Side-chain edits in a minibinder designed against a TetR-like C-terminal domain

The target is a TetR-like C-terminal domain-containing protein from the Terrabacteria group.

Target sequence: MRRTNTMQTILKRAIERGEIKEEKASERISWLPIDLIRHELLTTYELVTEETIIEIVDDIFLHLIK

Starting binder sequence: MRKIYKKLLEIAKKEAKEFIKENKGFSLEEMFDAIYDNFDESFKEFSDEFKDLTALEIVLFFLIIYAELLNLVKERFEQ

Nothing here was measured; all structures and effects on binding come from a structure prediction model.

The first variant, L28M/A67E, has weaker predicted binding than the starting design, which serves as the reference until a variant improves on it. Methionine at binder position 28, in helix 2, only grazes target L42, against which leucine rested. In helix 3, glutamate replaces a small alanine facing target I53 and extends to target V48. A charge among these nonpolar residues is plausibly costly, although the paired edits cannot be separated here.

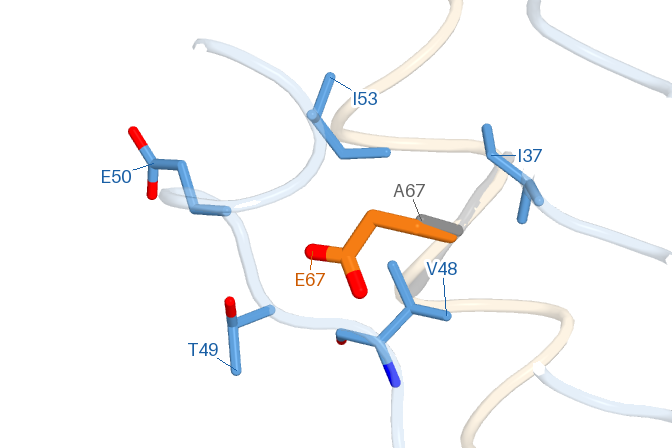
A67E is shown near target V48, E50 and I53, with the old side chain in gray, the new one in orange and target residues in blue. These views use one predicted model apiece and draw its polar contacts as dashes; the description keeps to bonds found in a majority of the models.

E29L is predicted to be neutral. The binder's glutamate forms a salt bridge with target R38 and lies against target L42, whereas leucine makes only slight contact with either. Binder F32 now reaches R38, and the salt bridge appears dispensable. The edit is not carried forward.

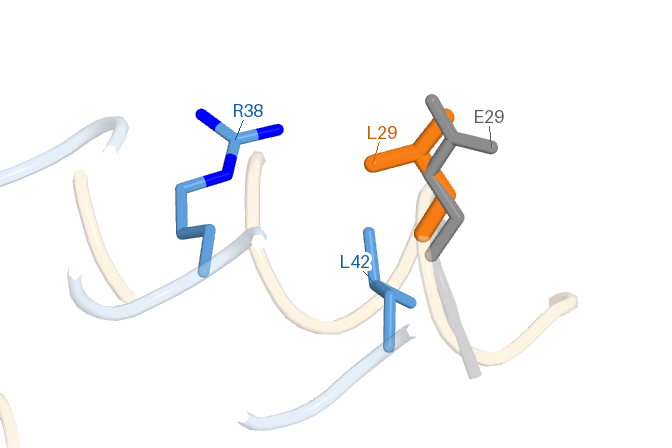
E29L is shown with target R38 and L42.

With L63T/N71V, predicted affinity falls sharply. Binder L63, in the middle of helix 3, fits against target M7, P33 and I37; the shorter, polar threonine keeps I37 but otherwise meets target I53 and V57. Valine at position 71 gives up both the asparagine's hydrogen bond to the backbone of target V48 and its contact with target L47. Either edit could contribute, and neither is kept.

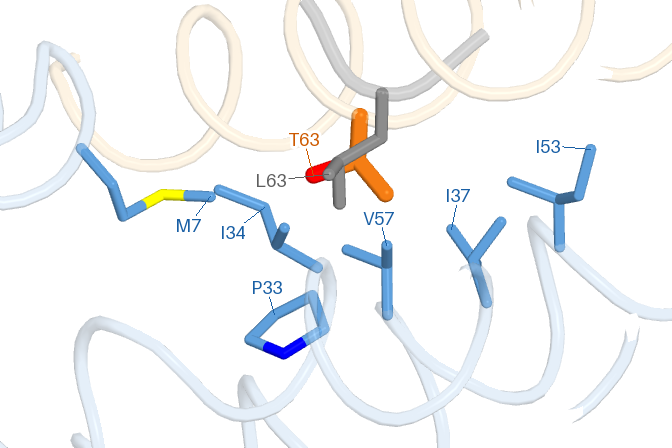
L63T is shown among target M7, P33, I37, I53 and V57.

L63A alone makes the design much less likely to bind, by the model. Alanine no longer reaches target M7 or P33 and only brushes target I34, I37, I53 and V57. The binder shifts on the target, and its L28 and E29 lose contact with target L42. This suggests that the leucine's nonpolar bulk helps seat the whole binder.

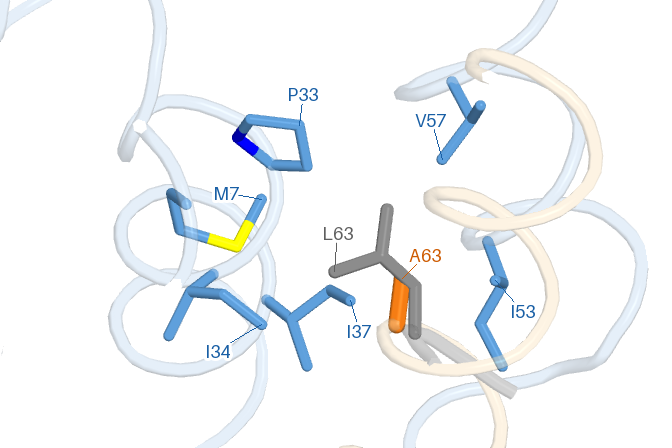
L63A is shown among target M7, P33, I34, I37, I53 and V57.

E29S leaves predicted binding about the same. Serine replaces the salt bridge to target R38 with a hydrogen bond and stays against target L42. Together with E29L, this implies that binder position 29 needs neither a negative charge nor a long side chain. The reference retains glutamate.

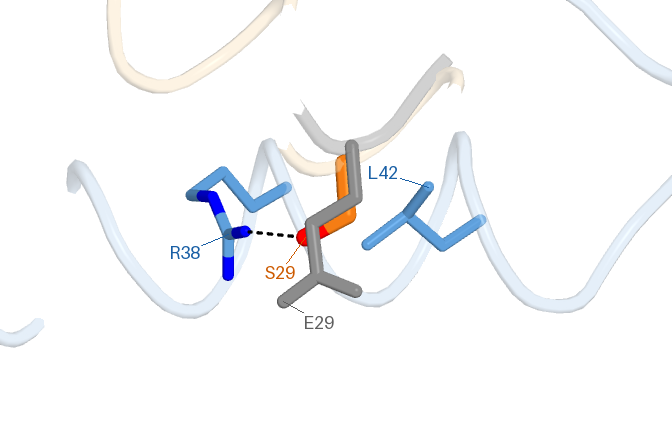
E29S is shown beside target R38 and L42.

The pair L28F/D33N is expected to hurt. Phenylalanine still lies against target L42, but asparagine cannot maintain the salt bridge between binder D33 and target R38. Binder E29 also loses its salt bridge to R38 and its contact with L42. Leaving the arginine without an acidic partner may be the cost, though the larger ring at position 28 could also be responsible.

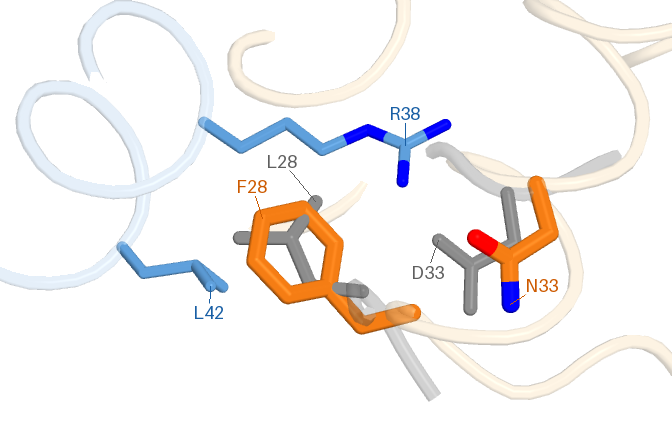
L28F and D33N are shown with target R38 and L42.

For S47L/L56S, predicted binding is stronger. Binder S47, in helix 2, has no persistent contact with the target, while leucine reaches target T9, I10 and R13. At position 56 in helix 3, serine touches target L62 in place of the leucine's contact with target V57. Binder K44 gains contact with target N5 and T6, and binder D48 forms a salt bridge with R13, although backbone hydrogen bonds from the binder's loop to target R17 disappear. The added nonpolar contact at position 47 is a plausible explanation, but neither edit is tested alone. Both are carried forward in the new reference.

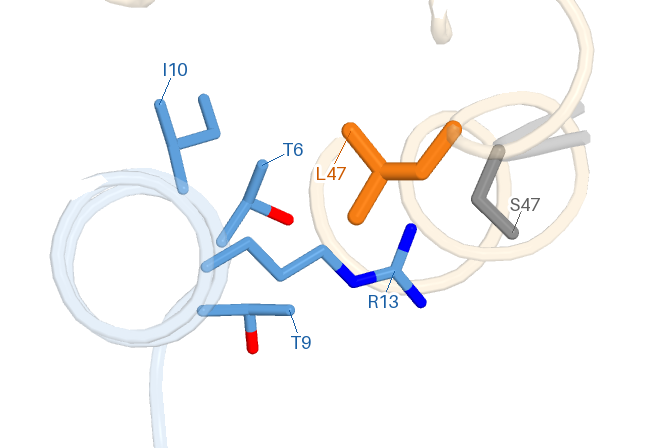
S47L is shown beside target T6, T9, I10 and R13.

K44I has little effect on predicted affinity. The binder's lysine donates a hydrogen bond to the backbone of target T4 and lies along target N5 and T6; isoleucine trades these for contact with target T9. The exchange appears roughly even, and lysine stays.

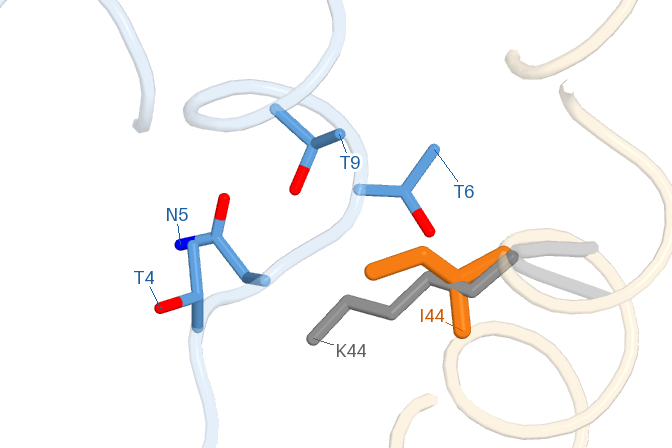
K44I is shown near target T4, N5, T6 and T9.

The variant D48P/Y66S is about as likely to bind as the reference, by the model. Proline removes the salt bridge to target R13, and serine retains only a trace of the tyrosine's contact with target I34 and none with I37. Meanwhile, binder K51 and L53 recover their backbone hydrogen bonds to target R17, which may offset the losses. Neither edit is adopted.

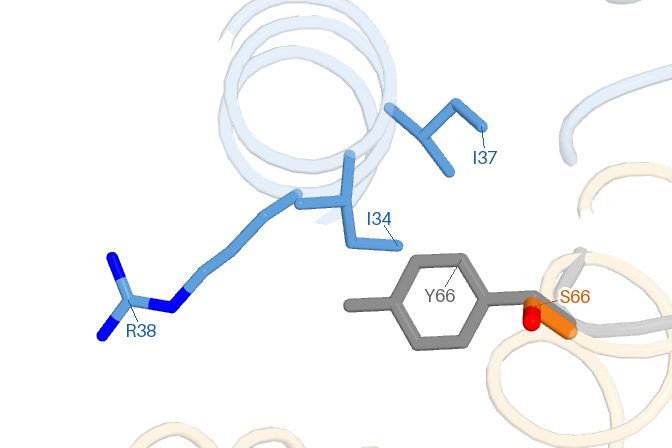
Y66S is shown with target I34, I37 and R38.

On its own, N71V is predicted to be deleterious. Valine stays against target L47, but its side chain cannot make the asparagine's hydrogen bond to the backbone of target V48. Nearby, binder K74 loses its hydrogen bond to the backbone of target E46. The V48 bond is also absent in L63T/N71V, consistent with this target loop preferring a polar partner at binder position 71.

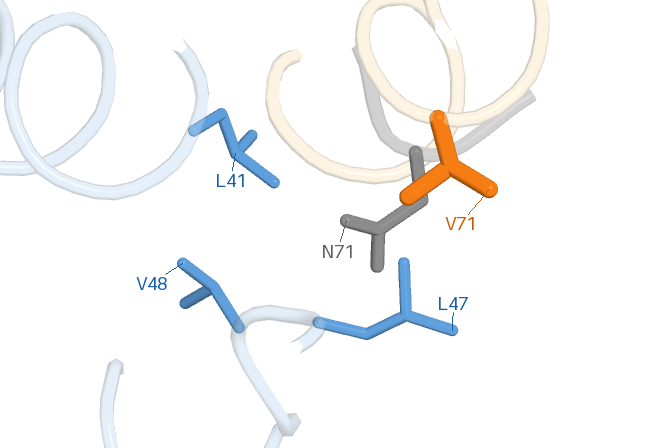
N71V is shown beside target L41, L47 and V48.

Predicted affinity falls with A67D. Like the earlier glutamate, aspartate contacts target V48 as well as I53, and binder Y66 again loses contact with target I37. Since this edit stands alone, it supports the inference that an acidic group is unwelcome here: a carboxylate must shed water to approach these side chains, which offer no charge or hydrogen bond in return.

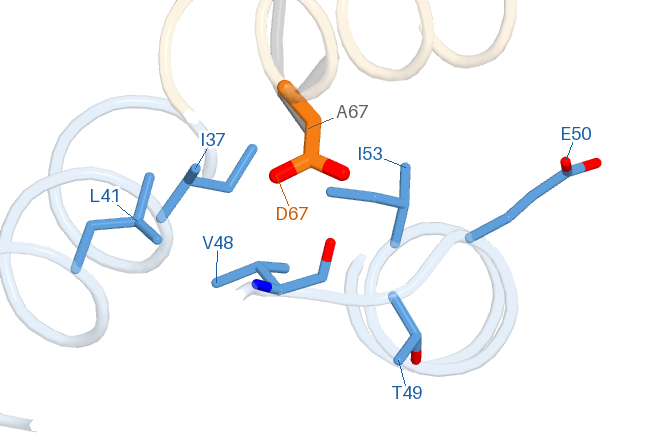
A67D is shown among target I37, L41, V48, E50 and I53.

K74L is expected to make little difference. The binder's lysine forms hydrogen bonds with the backbone of target L41, T44 and E46. Leucine makes none of them but lies against target Y45, E46 and L47, and binder L28 gains contact with Y45. Nonpolar contact can apparently stand in for the polar network at this position. The reference keeps lysine.

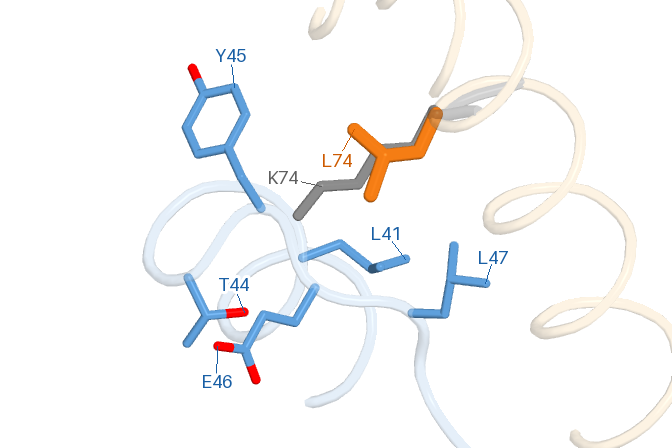
K74L is shown with target L41, T44, Y45, E46 and L47.

I58V/L63K gives far weaker predicted binding. Valine at position 58 preserves the contact with target I10. Lysine at position 63 leaves target P33 and I37, runs among target M7, I34, V57 and F61, and forms hydrogen bonds with target S30. These bonds probably cannot repay the cost of placing a charge in such nonpolar surroundings. I58V is not tested separately, but the result agrees with the large predicted losses in the other variants that replace binder L63.

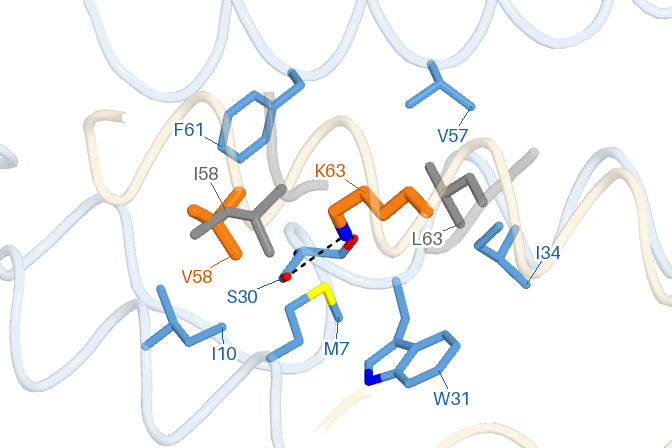
L63K and I58V are shown among target M7, I10, S30, I34, V57 and F61.

With F62Y, predicted affinity rises sharply. The binder's phenylalanine in helix 3 contacts target T6 and I34; tyrosine keeps both and adds target M7 and I10. Elsewhere, binder D40 gains a salt bridge with target R3 and binder Y66 a hydrogen bond to the backbone of target I34, while binder F43 and K44 lose contacts near the target's N terminus. No hydrogen bond to the target is evident for the added hydroxyl, so the gain may reflect a better-seated ring and adjustments around it. This variant becomes the reference.

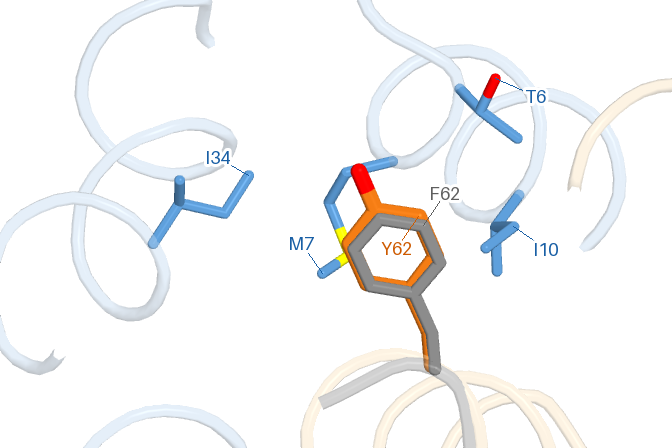
F62Y is shown with target T6, M7, I10 and I34.

F32T/A55R is less likely to bind than this new reference, by the model. Threonine keeps the phenylalanine's contact with target L41 but loses L42. Where binder A55 makes a backbone hydrogen bond to target E19, arginine forms a salt bridge and also reaches target A14, I20 and I65. However, binder Y62 loses target I10, and binder Y66 and K74 lose their hydrogen bonds to target I34 and E46, respectively. These losses may outweigh the arginine's new contacts, though neither edit can be singled out.

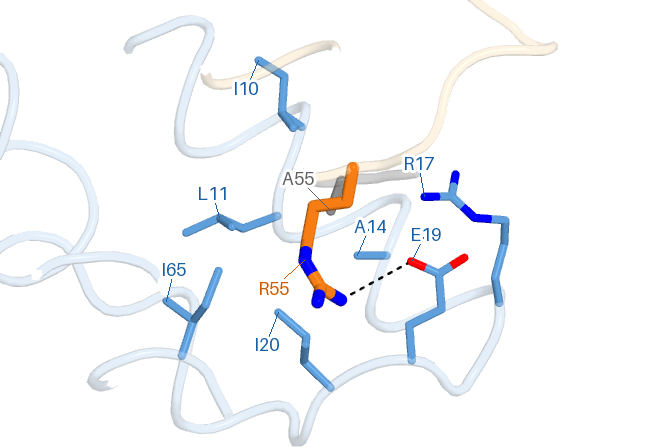
A55R is shown near target A14, R17, E19, I20 and I65.

V59I is predicted to be neutral. The binder's valine contacts target M7 and F61, and the slightly larger isoleucine also reaches target V57. This nonpolar patch seems to have room for an extra methyl group without rewarding it, and valine is retained.

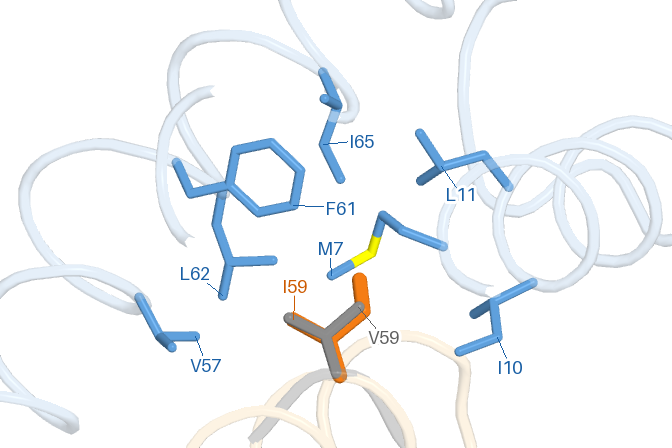
V59I is shown among target M7, I10, V57 and F61.

Predicted binding is essentially unchanged by F61K/E78K. Neither of these binder positions in helix 3 makes lasting contact with the target, before or after the edits. That probably explains why exchanging an aromatic ring for lysine and reversing a charge matter so little. The reference stays as it is.

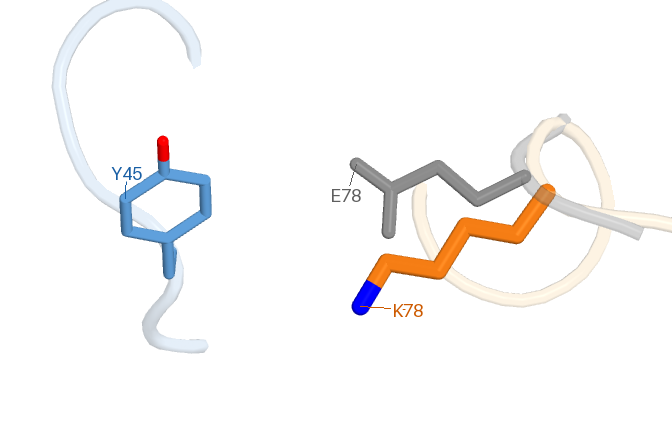
E78K is shown with target Y45.

Y36F leaves predicted affinity about level. Phenylalanine rests against target W31 and I34, just as the binder's tyrosine does, so the ring appears sufficient and the edit is not adopted. The same hydroxyl that matters greatly to the prediction at binder position 62 is dispensable here.

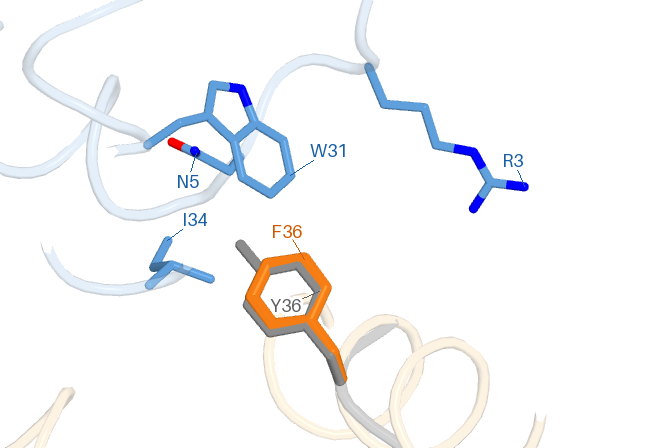
Y36F is shown beside target R3, N5, W31 and I34.

S42A is expected neither to help nor to hurt. This position in binder helix 2 has no persistent contact with the target as either serine or alanine, which is consistent with the lack of effect. Serine is kept.

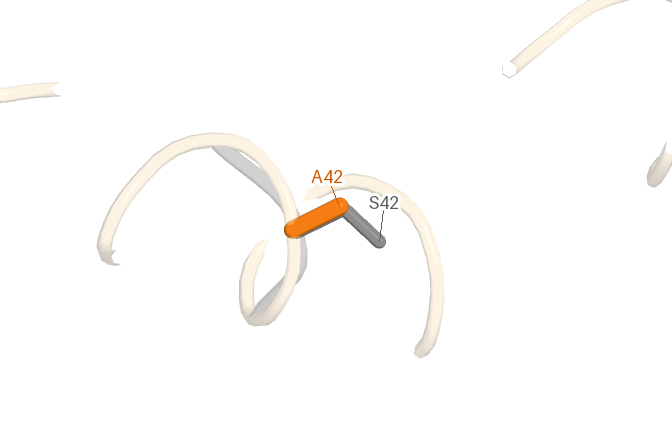
S42A is shown with no target residue close enough to be drawn.

The best design overall is S47L/L56S/F62Y. Its predicted binding is far stronger than that of the starting design, and its interface is modelled with confidence.

Final binder sequence: MRKIYKKLLEIAKKEAKEFIKENKGFSLEEMFDAIYDNFDESFKEFLDEFKDLTASEIVLFYLIIYAELLNLVKERFEQ

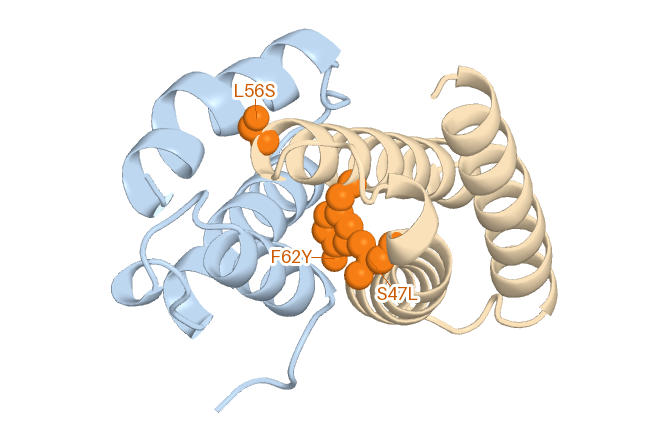
The whole final complex is shown with the target in pale blue, the binder in pale orange and the side chains that differ from the start as orange spheres.

The predictions favor a binder that lays nonpolar side chains from helices 2 and 3 across the target's hydrophobic surface. At the center, they favor leucine at binder position 63, against target M7, P33 and I37, and tyrosine over phenylalanine at position 62, against target T6, M7, I10 and I34. Leucine at position 47, facing target T9, I10 and R13, is favored in combination with serine at 56. Around this core, either tyrosine or phenylalanine serves at binder position 36, either valine or isoleucine at 59, and a small, uncharged alanine suits 67.

Among polar contacts, the predictions favor asparagine at binder position 71, bonded to the backbone of target V48. Keeping binder D33 opposite target R38, and binder L28 and F32 against target L42, also looks prudent, although that evidence comes only from paired edits. Binder positions 29, 44 and 74 tolerate losing their salt bridge or hydrogen bonds, and the tested edits at 42, 61 and 78, away from the interface, change little. What the predictions argue against is a small, polar or charged residue at 63, an acidic one at 67, and a side chain at 71 that cannot form a hydrogen bond with the target's loop.